Interviewer: How does a small helical binder grip a surface that mixes aromatic rings, charged side chains and exposed loop backbone? Our target is a pyridoxamine 5'-phosphate oxidase family protein from Bacillota.

Its sequence is: MIDLTNFKAFDFNEGLPYVSITNNGLTFNKSVIMKMSYPAYVRLLINESDKQMAIQVCDEKDERSVQFFREKANGVLSVRLNSKDLISTIERICEWDLKKASYRVNGILVPEASLMLFNFSDAVTMA

The starting binder is: WVWSIKQARALIRIIQKSLDSGDLKGIAAEIYYLRAAANRNLAELERRVASGGSAEDEEKIKLVKEILAILDRLEALQ

Designer: Every structure here is computed, and every effect rests on a model's assessment of the interface, with nothing measured.

Interviewer: The first trial is W1S/E30D/L34A. Binder W1 touches target P39, A40 and V57, E30 pairs with target K30, and L34 meets target Y38. How does the variant compare?

Designer: Its predicted affinity closely matches the start, which remains the parent, our running best. S1 touches target D59, the shorter D30 and A34 keep their partners, and binder R40 gains a hydrogen bond to target S37's backbone.

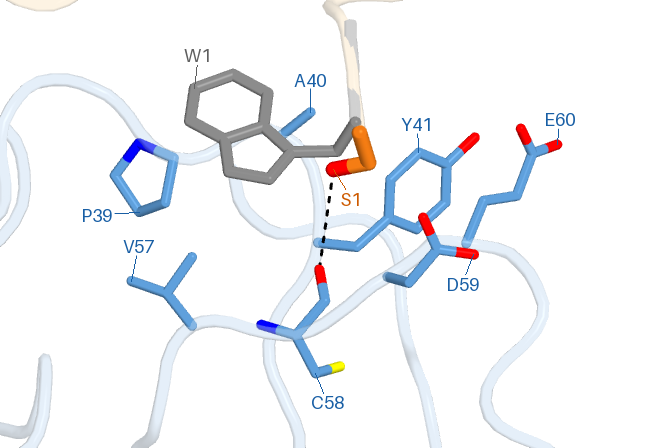
W1S near target P39, A40 and D59, with the old side chain gray, the new orange and the target blue. These views use one predicted model apiece and draw its polar contacts as dashes; the text goes by what most predictions agree on, which may be fewer bonds.

Interviewer: Any benefit from W1S alone, removing that same ring?

Designer: Yes, a predicted benefit, and this becomes the parent. Serine hydrogen-bonds to target D59 and the backbone of E60, so a small hydroxyl seems to suit this acidic loop. Its earlier companions apparently offset the gain.

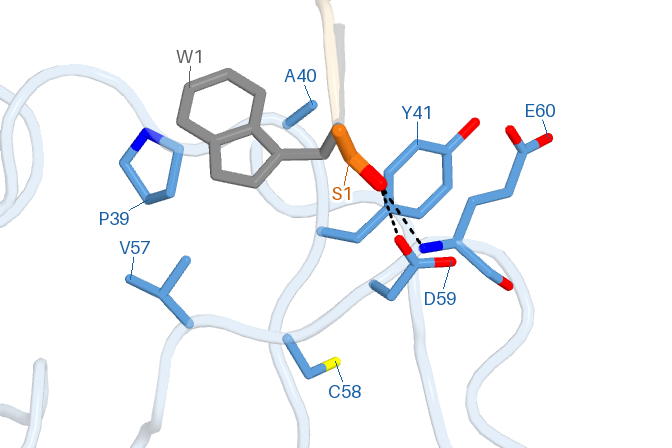
W1S beside target V57, D59 and E60.

Interviewer: Binder I14 rests against target G75 and L77, while A29 grazes target M34. Does I14Y/A29E push affinity up or down?

Designer: Up, in the prediction, and both carry forward. Y14 keeps those contacts and hydrogen-bonds to target K30. E29 lies against target M34 and forms a salt bridge with K35. Either lysine partnership could explain the gain.

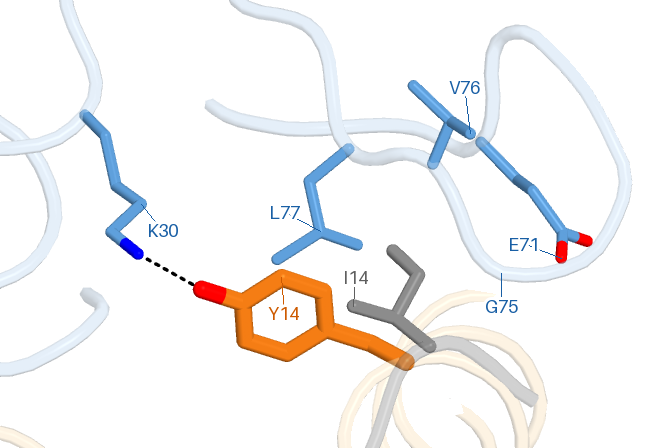
I14Y among target K30, G75 and L77.

Interviewer: Y14R/K62R replaces that tyrosine and a binder lysine with no lasting target contact. How does it compare?

Designer: Predicted binding is about level, so the parent stays. R14 still reaches target G75 and L77, perhaps compensating for its positive charge near target K30. R62 finds no steady partner.

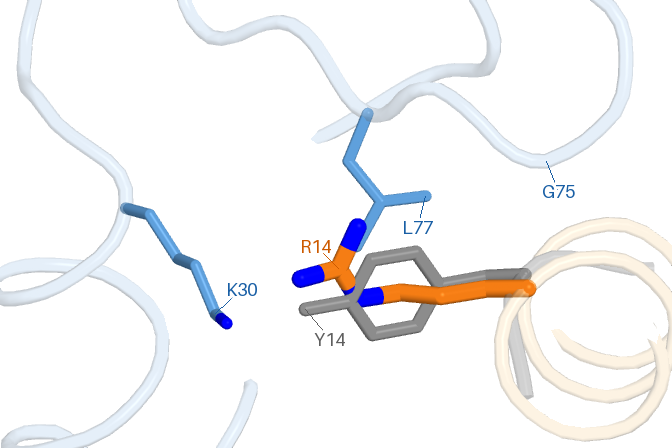
Y14R beside target K30, G75 and L77.

Interviewer: Binder W3 hydrogen-bonds to target Y38's backbone and touches A40 and F69. Binder L11 sits against target Y38 and F69. Any benefit from W3R/L11E?

Designer: None. It's a large predicted liability, with no reliable placement of the binder. Putting charges against an aromatic patch is probably costly, though I can't apportion the blame.

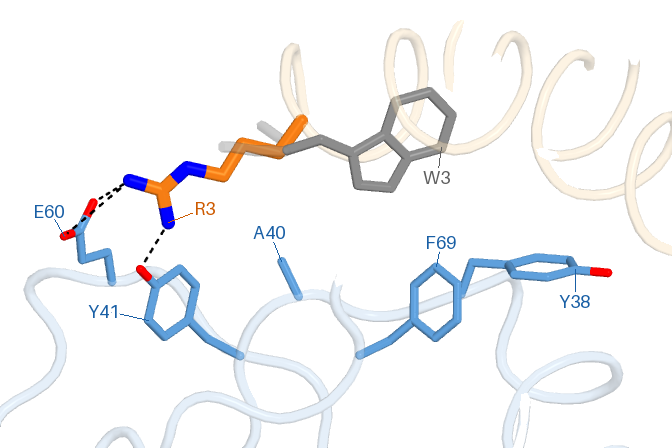
W3R near target Y38, A40 and F69.

Interviewer: Binder S1 bonds to the acidic loop, Y33 touches target M34, and L34 touches target Y38. Which way does S1L/Y33Q/L34Y move affinity?

Designer: Far down, according to the model, and the pose is too uncertain to read. Leucine lacks serine's hydroxyl and tyrosine might crowd position 34, but neither effect is isolated.

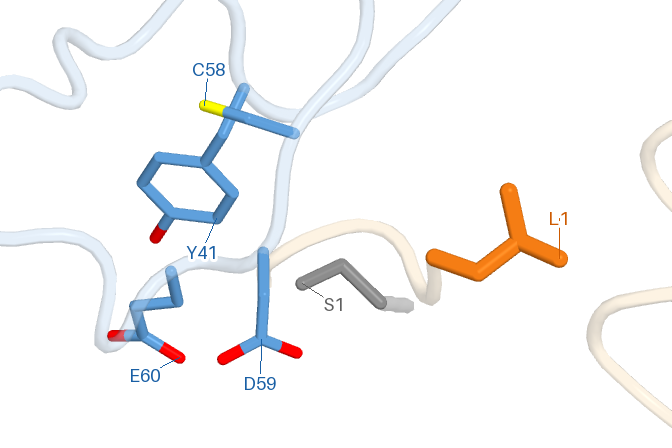
S1L laid onto the parent's pose, near target D59 and E60.

Interviewer: How does A10S/I15F compare? Binder A10 lies against target E71, and I15 has no regular partner.

Designer: It falls short of the parent in predicted affinity. S10 still meets target E71 and F15 reaches Y38, but binder R13, Y14 and K17 lose contacts with target N74 and G75. The added packing may come at that loop's expense.

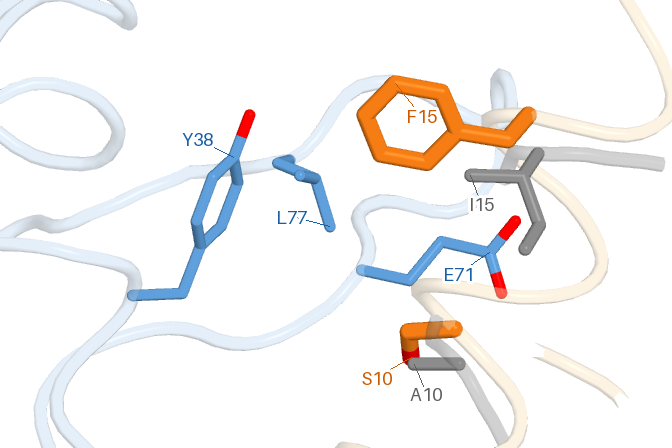
A10S and I15F with target Y38, E71 and L77.

Interviewer: Any benefit from Y14M/Y33K/L34A? Binder Y14 contacts target K30, G75 and L77, while Y33 and L34 meet target M34 and Y38 respectively.

Designer: Yes, a predicted benefit, making this the parent. M14 touches target Y38, G75 and L77. K33 lies along target M34, K35 and S37, hydrogen-bonding to K35's backbone and, through its own backbone, to S37. A34 retains target Y38. Together these seem to outweigh binder E30's lost bonds to target K30 and Y38.

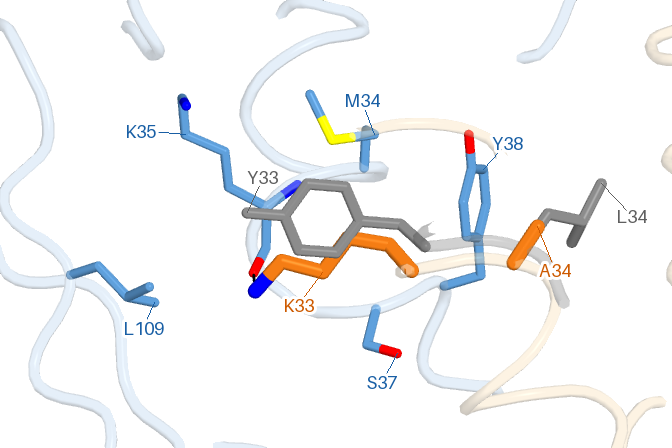
Y33K and L34A beside target M34, K35, S37 and Y38.

Interviewer: Binder Q7 hydrogen-bonds to the backbones of target A40 and F69, A10 touches target E71, and L24 has no steady contact. Up or down for Q7H/A10S/L24Y?

Designer: Sharply down in the prediction, without a dependable pose. Histidine may be unable to bridge two loops as glutamine's amide does, although the other mutations could contribute.

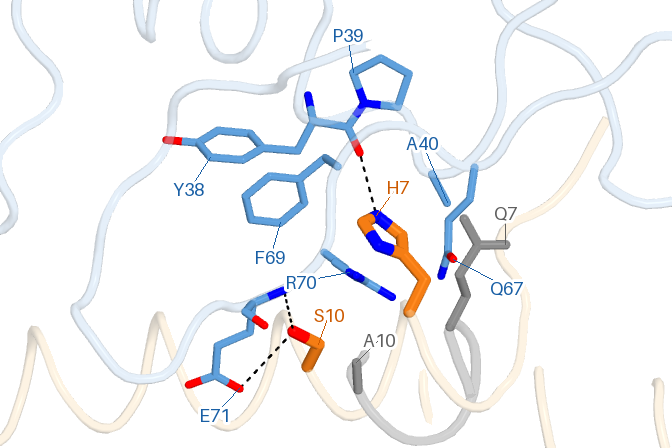
Q7H and A10S near target A40, F69 and E71.

Interviewer: Binder R13 makes a salt bridge with target E71 and a hydrogen bond with N74. Binder M14 covers target Y38, G75 and L77. How does R13K/M14T compare?

Designer: It's predicted to fall far short. The binder shifts, neither new residue holds a contact, and binder K33 leaves target K35. The shorter side chains may lack the necessary reach.

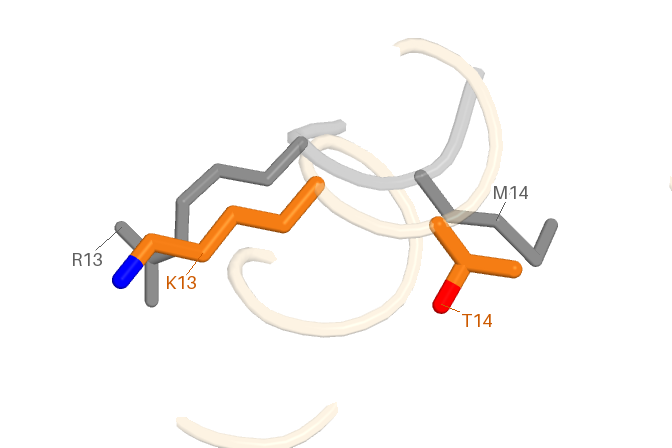
M14T and R13K, with the parent laid onto the variant's pose.

Interviewer: Binder R40 hydrogen-bonds to target S37's side chain and backbone. Any benefit from R40W?

Designer: None, it's a major liability in the model. W40 finds no stable partner, the pose moves, and binder M14 loses target Y38 and G75. Arginine's flexible hydrogen-bond donors probably anchor this helix in a way a rigid indole cannot.

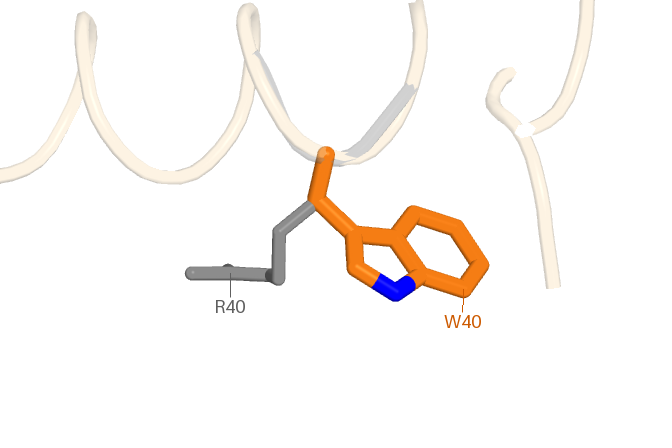
R40W, with the parent laid onto the variant's pose.

Interviewer: Does A10T, at the contact with target E71, raise or lower affinity?

Designer: It lowers predicted affinity greatly. T10 still touches E71, but binder K17 loses target N74 and G75, and K33 loses its bond to target K35. A branched side chain may fit poorly here, and threonine favors helices less than alanine does.

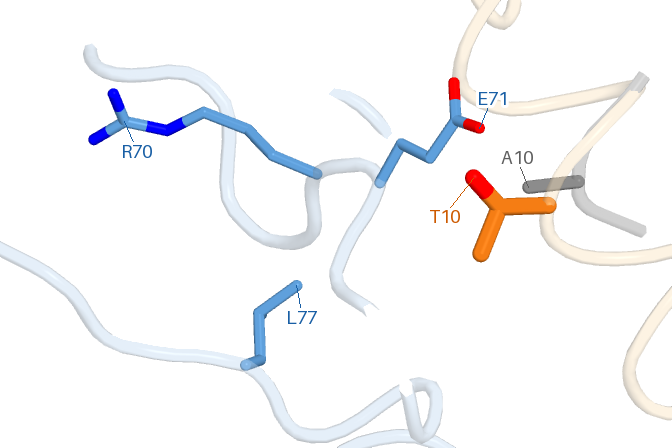
A10T beside target R70, E71 and L77.

Interviewer: R13D changes the binder's partner for target E71 and N74. How does it stand against the parent?

Designer: Far below it in predicted binding. D13 puts negative charge beside target E71, so repulsion likely replaces attraction. Even the distant binder S1 loses its hydrogen bonds.

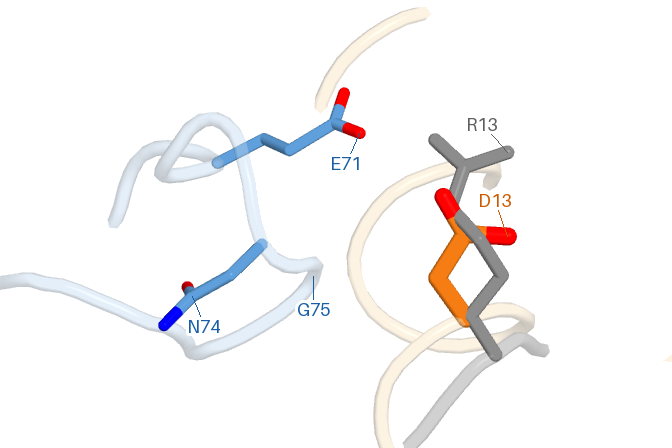
R13D near target E71, N74 and G75.

Interviewer: Any benefit from A10L/E30G, where the old residues touch target E71 and M34 respectively?

Designer: None, the computed penalty is large. L10 reaches target R70, E71, G75 and L77, yet binder M14 and K17 lose packing, and G30 only brushes the target. Leucine may wedge the surfaces apart, while glycine may loosen its helix.

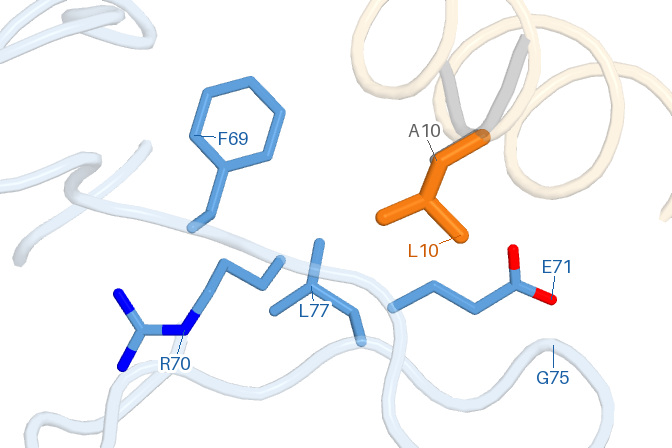
A10L among target R70, E71, G75 and L77.

Interviewer: Binder M14 spans target Y38, G75 and L77, and A37 skims target S37 and Y38. Up or down with M14N/A37N?

Designer: Steeply down, as modelled, with no trustworthy pose to explain why. My guess is that a short, polar asparagine cannot replace methionine's packing, but A37N may matter too.

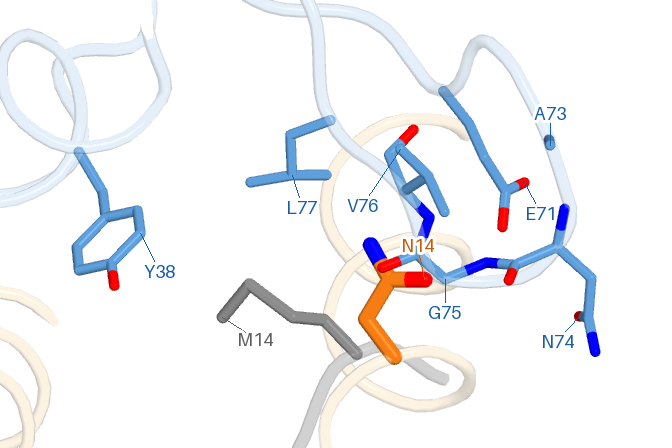
M14N laid onto the parent's pose, near target Y38, G75 and L77.

Interviewer: How does E30H/R40M compare? Binder E30 leans on target M34, and R40 bonds to target S37.

Designer: Its predicted binding falls far short. H30 keeps target M34, but M40 has no steady contact and binder S1 loses its hydrogen bonds. Given R40W, losing arginine is the likelier cause.

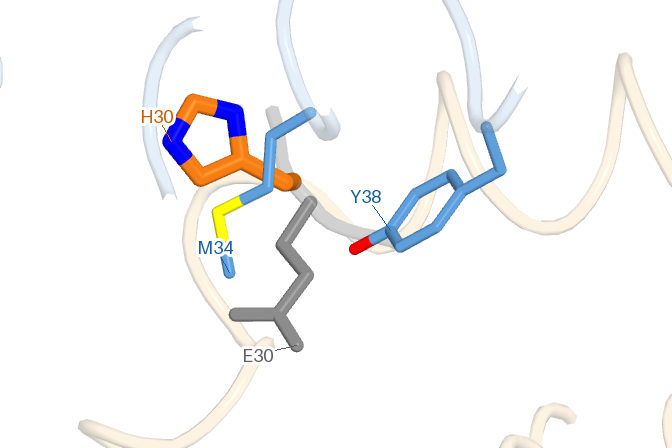
E30H beside target M34 and Y38.

Interviewer: Which design ranks best overall?

Designer: The one carrying W1S/I14M/A29E/Y33K/L34A, predicted to bind far better than the start, with a confidently modelled interface.

Its sequence is: SVWSIKQARALIRMIQKSLDSGDLKGIAEEIYKARAAANRNLAELERRVASGGSAEDEEKIKLVKEILAILDRLEALQ

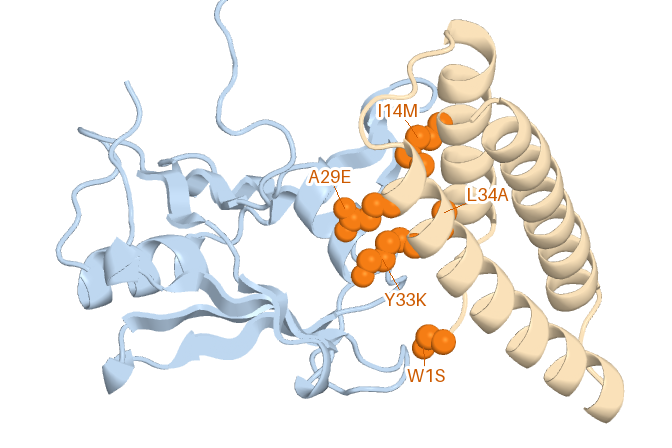
The final complex, with the target pale blue, the binder pale orange and side chains differing from the start as orange spheres.

Interviewer: What does this target want from a binder?

Designer: The predictions favor nonpolar packing around target Y38, F69 and L77, supplied by binder W3, L11 and M14, with alanine sufficient at 34. Position 14 accepts several side chains able to reach target G75 and L77.

Around that patch they favor hydrogen bonds: binder S1 at the acidic loop, Q7 and K33 on exposed backbone, and R40 at target S37. Binder R13 and E29 complement the charges of target E71 and K35. The evidence is cleanest for S1, A10, R13 and R40, where single mutations isolate the effect.

They disfavor enlarging A10, reversing the charge at 13 or replacing R40. Less certainly, because those mutations come in combinations, they also disfavor charges at 3 and 11 and short polar side chains at 14.